Biochemist: The starting design is a 63-residue minibinder against the antitoxin HicB from Actinomycetaceae, possibly just one domain of it.

Target: MRVMIDVKLNRSGKWWAAEVPVGDRTFYTQGRDLAEVKMMAEDVLKMCAEDETLPNPESMEVNLVLPRAFAADIAAYRSDQEAAQVAAEKSRKTQSTLVVRLRGEGVKVADIAAMLGITKGRVSQLAKA

Starting design: SNPNQKFLLSTPFKNGTATVEVYLNEDGSYSVDLIYNDGRVIEEVVDTKEEAKKVLAKFLALE

The two are predicted to dock like this:
Amino acid sequence: MRVMIDVKLNRSGKWWAAEVPVGDRTFYTQGRDLAEVKMMAEDVLKMCAEDETLPNPESMEVNLVLPRAFAADIAAYRSDQEAAQVAAEKSRKTQSTLVVRLRGEGVKVADIAAMLGITKGRVSQLAKA
Amino acid sequence: SNPNQKFLLSTPFKNGTATVEVYLNEDGSYSVDLIYNDGRVIEEVVDTKEEAKKVLAKFLALE
Repeated sequence: MRVMIDVKLNRSGKWWAAEVPVGDRTFYTQGRDLAEVKMMAEDVLKMCAEDETLPNPESMEVNLVLPRAFAADIAAYRSDQEAAQVAAEKSRKTQSTLVVRLRGEGVKVADIAAMLGITKGRVSQLAKA
Repeated sequence: SNPNQKFLLSTPFKNGTATVEVYLNEDGSYSVDLIYNDGRVIEEVVDTKEEAKKVLAKFLALE
């Protein structure tokens, strides 16, 4: 069973400064990049974890918690990314619907391809849906 | 705070009147420093991480 340890990060110059909770005490470490600061935090756990009251340090997993400002910006980016993905899916469904309707009205595959800016092979594919 | 040392960790202790710091030295040894706000330093230098772990625990038990 793995226990997640939340290690809070902040920028300190060119470094990631990390707060590593162990019991009621907080230890501080640092790294030049996220990979290094994760290793440094793991080493803090190995040095500071008690052998009787805490899980085995090797069953602990470090979760890096970005500064709140970074987290907000990343959440906004992911929201925009999801919206773009939803819009693309809607466009694909609209495209499929249009192809089916135009084929049902007798419009030739080549004309549909030209109208929608897609290949004749793609039109044929969508028409079978 | 020796420029020939890699900082590994620190923790405040004794209600903020002292700090314990651990460093990895260039020769592979570990320095475990108990630093009081008045400038006193008690330093133990040991050869292994396991010894450093024991010294760290010893200093923190002085609370």

How does it sit?

Structural biologist: The structures and binding effects here are all computed predictions, not measurements. The binder's first strand pairs with a target strand, with hydrogen bonds from binder Leu8 and Ser10 to target Thr29 and Tyr28. Binder Leu9 nestles against target Phe27, Val44 and Met47. The binder's helix lies alongside, its Lys49 forming a salt bridge with target Asp43. The best design at any point serves as the parent sequence.

Biochemist: The first candidate carries Thr11Leu and Leu60Val. Both original residues touch target Arg25 and Phe27, and Thr11 hydrogen-bonds to the target's Thr26 backbone. Is it worse at binding?

Structural biologist: Yes, it is predicted to be worse. Leu11 keeps both neighbors but cannot make the threonine's hydrogen bond, and the shorter Val60 misses Phe27. Binder Glu63 also loses its salt bridge to Arg25. Any of these could contribute.

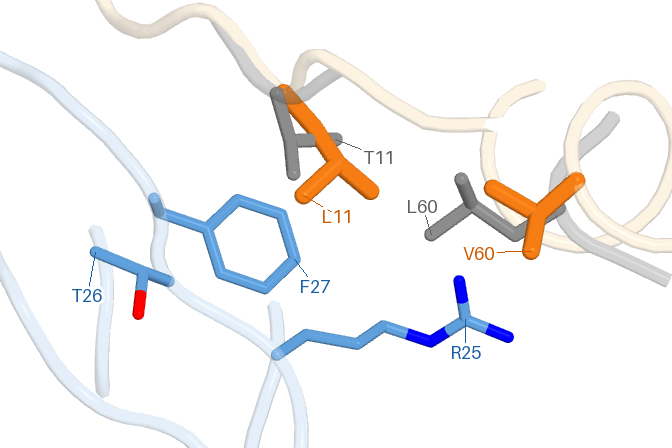
Thr11Leu and Leu60Val near target Arg25, Thr26 and Phe27, with old side chains gray, new ones orange and target residues blue. Dashes in these pictures mark polar contacts in a single prediction; only those that persist from model to model count as bonds in the text.

Biochemist: Leu60Lys and Glu63Arg replace that same leucine and the glutamate paired with target Arg25. Which binds more strongly, candidate or parent?

Structural biologist: The parent, in the model. Lys60 finds salt bridges to target Asp51 and Glu52 but sits close to the positive Arg25, while Arg63 has no lasting partner. Repulsion and lost packing probably outweigh the new bridges.

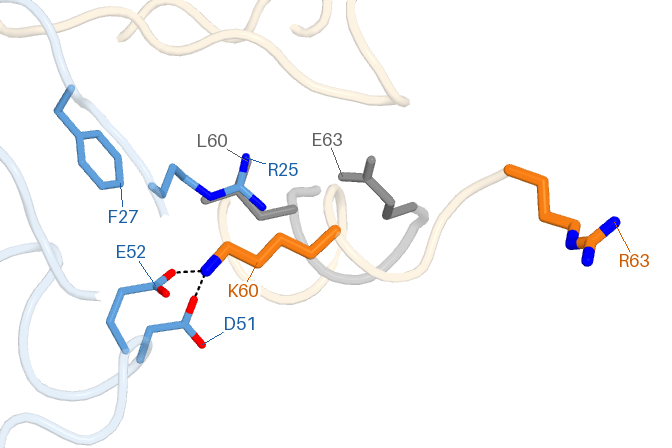
Leu60Lys and Glu63Arg with target Arg25, Phe27, Asp51 and Glu52.

Biochemist: Is binding impaired by Thr11Val with Lys53Arg? Thr11 has its bond to target Thr26, and Lys53 rests against target Met47.

Structural biologist: No, predicted binding is preserved, though the parent stays. Val11, shaped much like threonine, touches Arg25 and Phe27, and Arg53 still meets Met47. The Thr26 bond and binder Glu63's bridge go, perhaps offset by a new backbone hydrogen bond from binder Leu60 to Arg25.

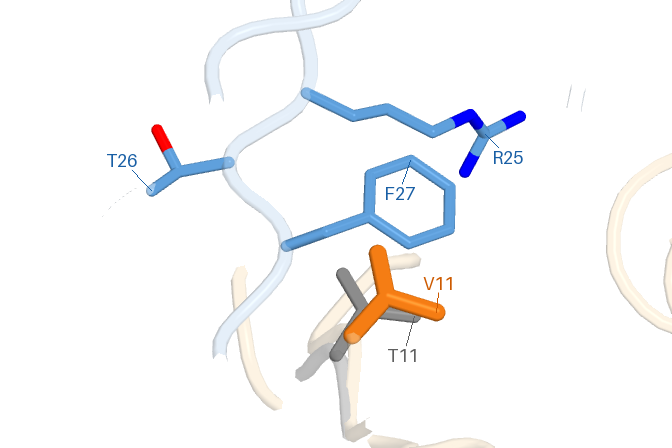
Thr11Val beside target Arg25, Thr26 and Phe27.

Biochemist: Leu56 only grazes target Phe27, Met47 and Cys48, and Glu63 bridges to target Arg25. Weaker or stronger with Leu56Val and Glu63Leu?

Structural biologist: Much weaker, by prediction. Neither new residue holds on to the target. Leucine cannot form the salt bridge, and valine may underfill the space beside the helix, but their effects can't be separated.

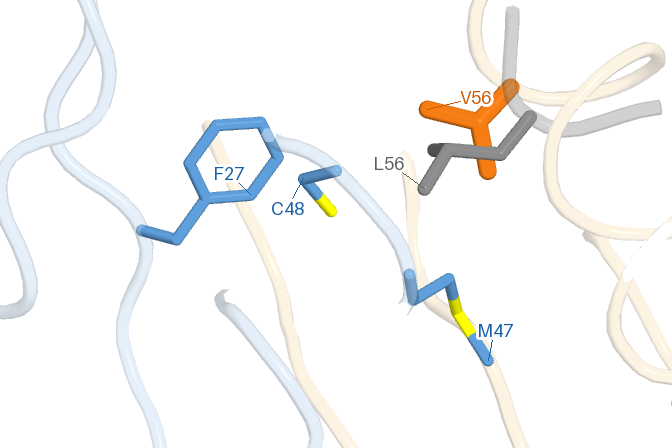
Leu56Val near target Phe27, Met47 and Cys48.

Biochemist: Next come Lys6Ile and Thr11Phe. Lys6 pairs with target Glu36 and leans on Met40, while Thr11 sits by target Arg25, Thr26 and Phe27. Is this candidate worse?

Structural biologist: Yes, the model rates it worse. Ile6 loses both partners, and Phe11 keeps only Phe27. Binder Leu9 and Leu60 both lose touch with Phe27, suggesting that the new ring crowds them out.

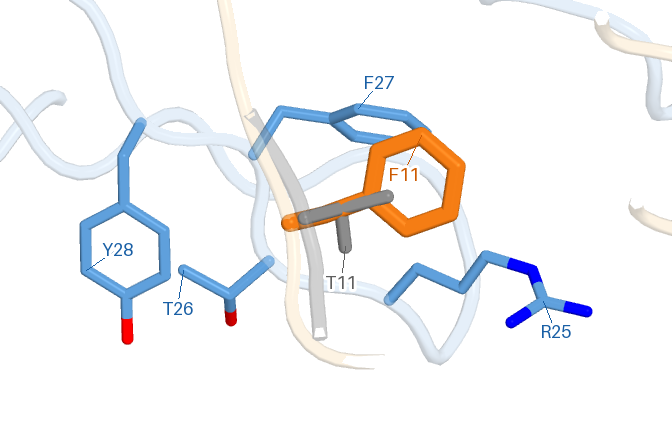
Thr11Phe among target Arg25, Thr26, Phe27 and Tyr28.

Biochemist: Leu9Val with Lys53Gln changes two residues touching target Met47, with Leu9 also meeting Phe27 and Val44. How does it rank against the parent?

Structural biologist: The parent is expected to bind more strongly. Gln53 keeps Met47 and adds a hydrogen bond to target Asp51, but Val9 falls short of Met47. Incomplete filling of that hydrophobic patch is a plausible cause.

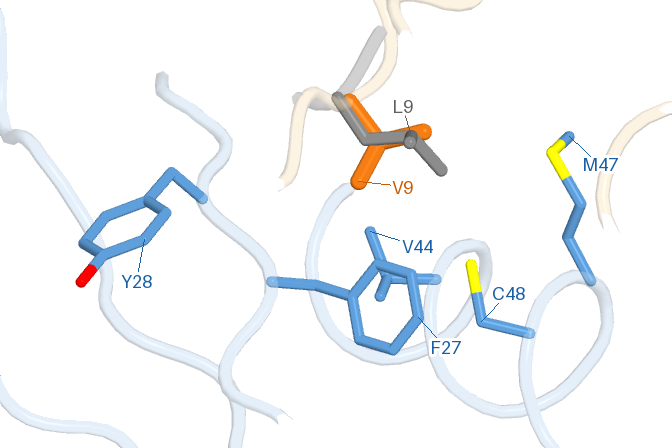
Leu9Val with target Phe27, Val44 and Met47.

Biochemist: Does Leu9Arg alone, replacing the leucine among target Phe27, Val44 and Met47, impair binding?

Structural biologist: Yes, severely, according to the prediction. The candidate has no reliable placement on the target, so its contacts can't be read. Burying a charge among nonpolar side chains is probably too costly.

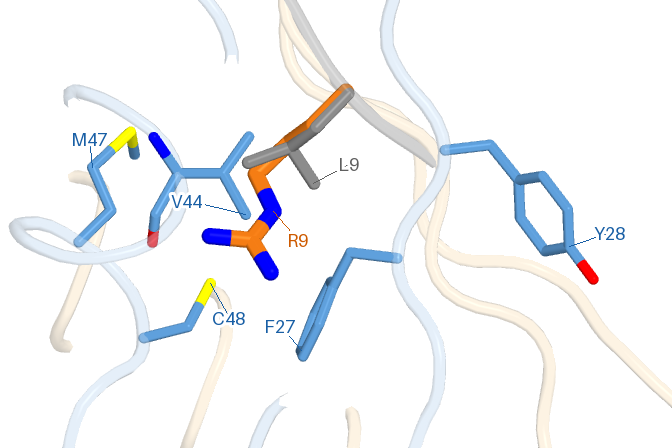
Leu9Arg laid onto the parent's pose, near target Phe27, Val44 and Met47.

Biochemist: Lys53 lies against target Met47. Weaker or stronger with Lys53Tyr?

Structural biologist: Far weaker in the model. Tyr53 touches target Lys46, Met47 and Glu50, while binder Lys49 loses Met47. The rigid ring may disturb how the helix sits, though the contacts hardly explain so large a drop.

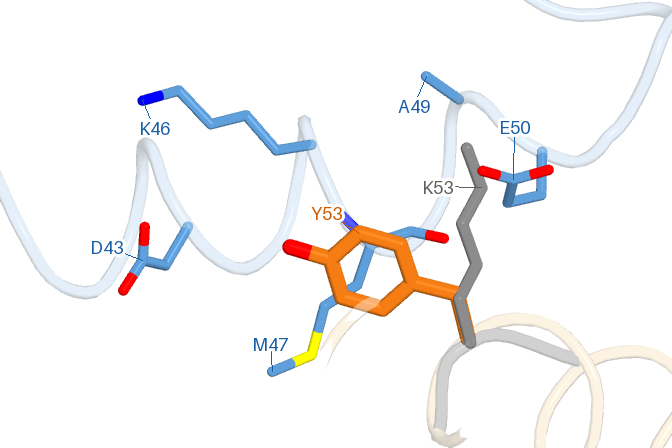
Lys53Tyr beside target Lys46, Met47 and Glu50.

Biochemist: Now Asn2Ser and Glu63Asp. Asn2 has no regular target partner, and Glu63 bridges to target Arg25. Is the candidate worse?

Structural biologist: No, it is predicted to be better, and becomes the parent sequence. Ser2 also stays clear of the target. Asp63 keeps the bridge and sits snugly against Arg25. The shorter acid may hold the arginine more firmly, although Ser2 could contribute indirectly.

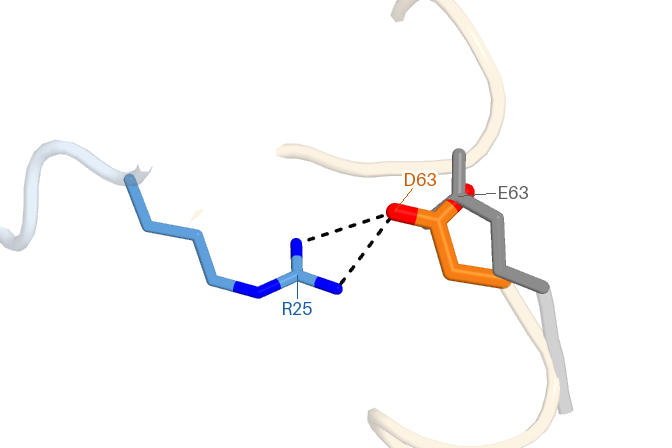
Glu63Asp next to target Arg25.

Biochemist: In this parent, Thr11 bonds to target Thr26 and touches Phe27, while Phe13 brushes target Arg25. How does Thr11Val with Phe13Leu rank?

Structural biologist: The candidate appears stronger in the model, and both mutations carry forward. Val11 contacts Arg25 and Phe27, and Leu13 remains peripheral. Binder Lys14 gains a salt bridge to target Asp24, despite nearing Arg25. Valine's earlier pairing made no difference, so the gain may involve Leu13 repositioning the loop.

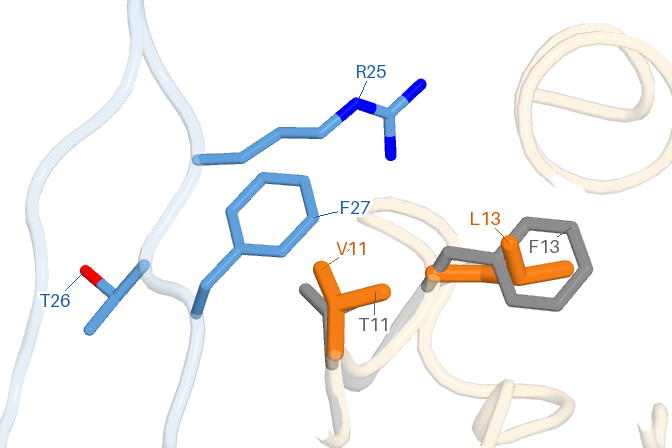
Thr11Val and Phe13Leu near target Arg25, Thr26 and Phe27.

Biochemist: Val11 now lies against target Arg25 and Phe27, and Lys54 skims target Glu50. Is binding impaired by Val11Leu with Lys54Tyr?

Structural biologist: Yes, the predicted loss is large. Leu11 keeps both partners, and Tyr54 has none. Elsewhere, binder Leu9 loses target Met47, Lys14 loses its packing with Asp24, and Leu60 its hydrogen bond to Arg25. The larger leucine may shift the interface, but Tyr54 could share responsibility.

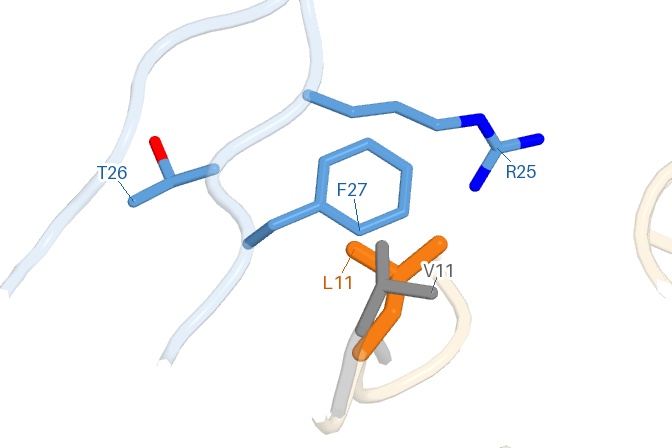
Val11Leu with target Arg25, Thr26 and Phe27.

Biochemist: Phe7 covers target Thr29 and Gln30, and Leu60 meets target Arg25 and Phe27. Weaker or stronger with Phe7Ala and Leu60Met?

Structural biologist: Weaker, as modeled. Met60 reproduces the leucine's contacts, whereas Ala7 makes only a backbone hydrogen bond to Gln30. Binder Lys6 also moves from target Met40 to Trp15. Losing the ring's broad surface seems the likelier cause.

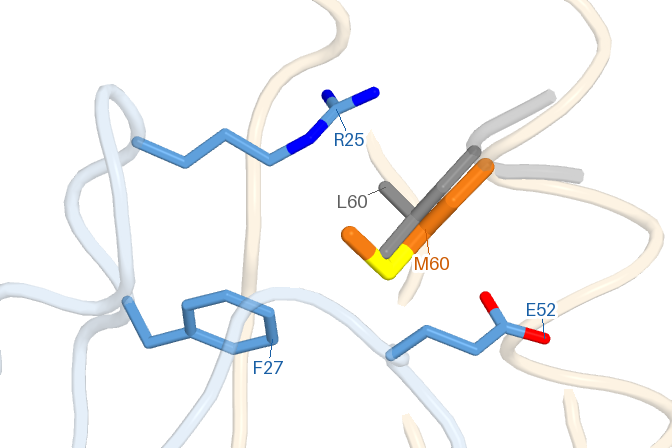
Leu60Met near target Arg25, Phe27 and Glu52.

Biochemist: Lys53 currently touches target Met47 and Glu50. Is the Lys53Ile candidate worse?

Structural biologist: No, predicted binding is better, so Ile53 joins the parent sequence. It keeps both contacts, binder Leu56 and Ala57 now reach target Leu54, and binder Phe7 regains target Tyr28. A compact hydrophobic side chain probably lets the helix settle closer, where a bulky tyrosine may obstruct it.

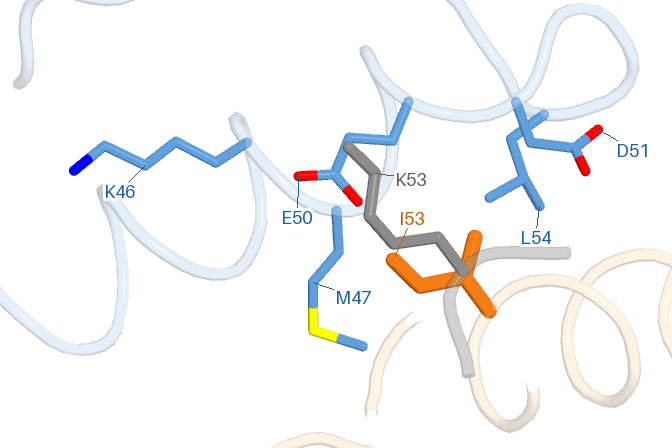
Lys53Ile with target Met47, Glu50 and Leu54.

Biochemist: Leu8 contributes a backbone hydrogen bond to target Thr29. Which binds more strongly, Leu8Tyr or the parent?

Structural biologist: The predictions favor the parent. Tyr8 keeps that bond, reaches target Met40, Asp43 and Met47, and hydrogen-bonds to Asp43, while binder Lys6 loses Met40. The added contacts don't explain the decline, though fitting the ring in may cause strain.

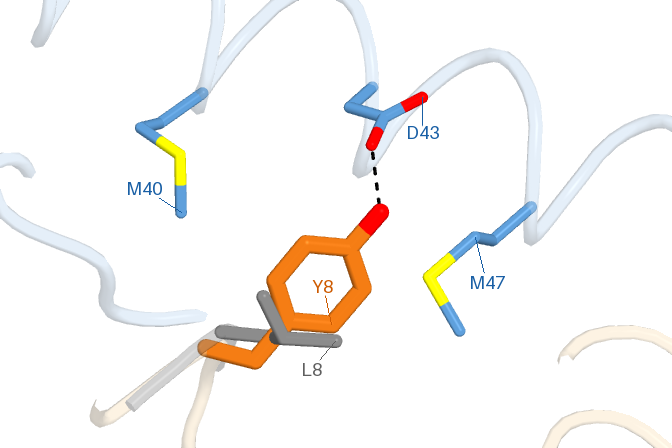
Leu8Tyr near target Met40, Asp43 and Met47.

Biochemist: Lys14 bridges to target Asp24 beside Arg25, and Leu56 touches target Leu54. Do Lys14His and Leu56Arg impair binding?

Structural biologist: Yes, heavily, in the model. His14 replaces the bridge with hydrogen bonds to Asp24. Arg56 touches target Phe27, bonds to the Met47 backbone and pairs with Asp51, but binder positions 56 and 57 both lose Leu54. Polar gains may not repay the disruption of a hydrophobic cluster.

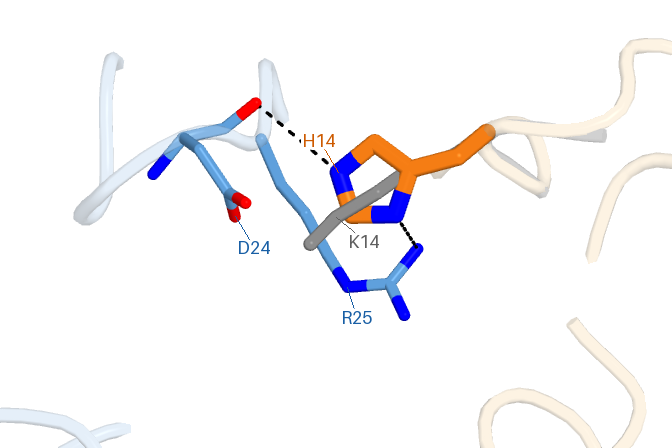
Lys14His beside target Asp24 and Arg25.

Biochemist: Lys6 leans on target Met40, and Leu56 on target Leu54. Weaker or stronger with Lys6Asp and Leu56Gln?

Structural biologist: Much weaker, by prediction. Asp6 has no stable contact and may be repelled by target Glu36. Gln56 bonds to the target's Met47 backbone, but the packing with Leu54 disappears again. Either mutation could be costly.

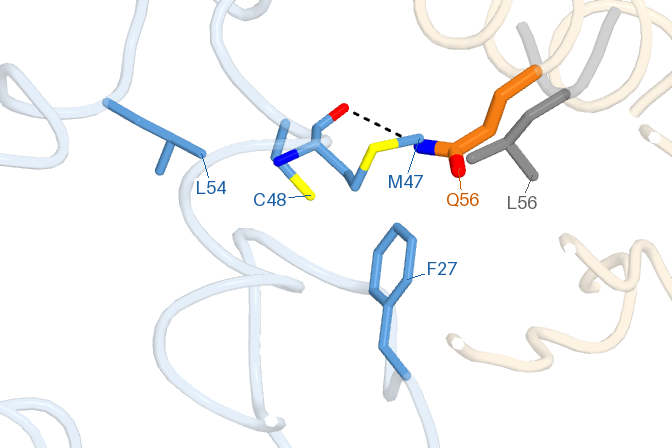
Leu56Gln among target Phe27, Met47, Cys48 and Leu54.

Biochemist: Phe7 lies across target Tyr28, Thr29 and Gln30. Is Phe7Tyr worse?

Structural biologist: No, the two are modeled as about equivalent, and the parent stays. Tyr7 still covers Thr29 and Gln30 and hydrogen-bonds to the Tyr28 backbone. Either aromatic ring seems to serve.

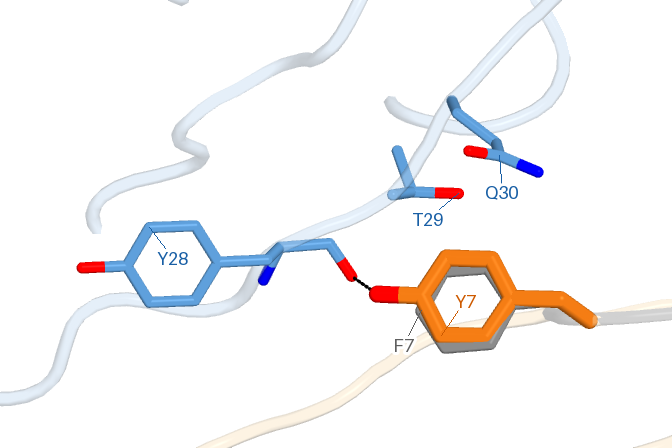
Phe7Tyr with target Tyr28, Thr29 and Gln30.

Biochemist: Leu13 just brushes target Arg25, and Ile53 touches target Met47 and Glu50. How does Leu13Tyr with Ile53Lys rank?

Structural biologist: The parent is predicted to bind more strongly. Tyr13 stays peripheral and Lys53 keeps both partners, but binder Leu56 and Ala57 lose target Leu54. This mirrors the gain with isoleucine, although Tyr13 may also matter.

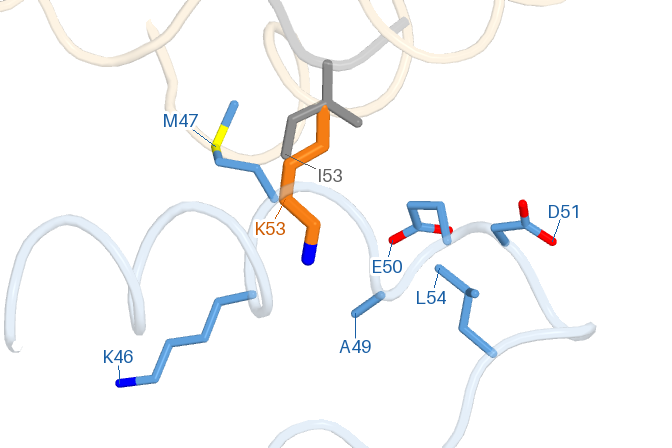
Ile53Lys near target Met47, Glu50 and Leu54.

Biochemist: Which design is best overall?

Structural biologist: The one carrying Asn2Ser, Thr11Val, Phe13Leu, Lys53Ile and Glu63Asp. Its predicted binding is far better than the starting design's, and its interface is modeled with confidence.

Final design: SSPNQKFLLSVPLKNGTATVEVYLNEDGSYSVDLIYNDGRVIEEVVDTKEEAIKVLAKFLALD

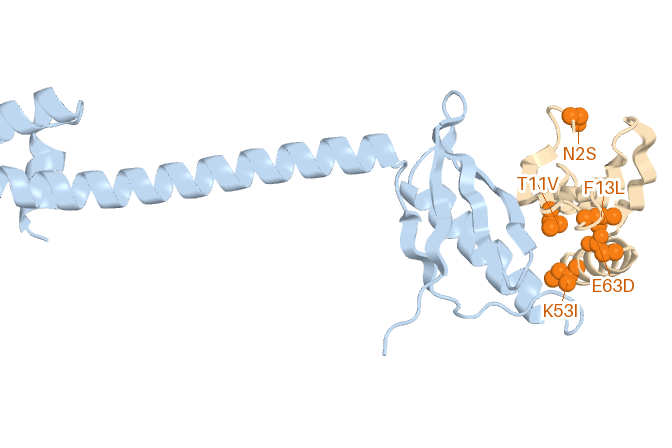
The final complex, with the target pale blue, the binder pale orange and side chains that differ from the start as orange spheres.

Biochemist: So what does this target want from a binder?

Structural biologist: The predictions favor a strand paired through binder positions 8 and 10, with leucine at 9 filling the patch of target Phe27, Val44 and Met47. They favor an aromatic ring at binder position 7 and a small branched residue at 11. On the binder's helix, isoleucine at 53 and leucines at 56 and 60 cover target Met47, Leu54 and Phe27. Charges fit around the edges, with binder Lys14 by target Asp24, binder Lys49 by target Asp43 and binder Asp63 by target Arg25, while binder Lys6 rests on target Met40.

The clearest things to avoid in the binder are arginine at 9 and tyrosine at 8 or 53, each tested alone. Paired mutations also argue, less firmly, against bulk at 11, smaller or polar residues at 56, and positive charge at 60 and 63. On this surface, the predictions tend to reward a close hydrophobic fit over extra polar contacts.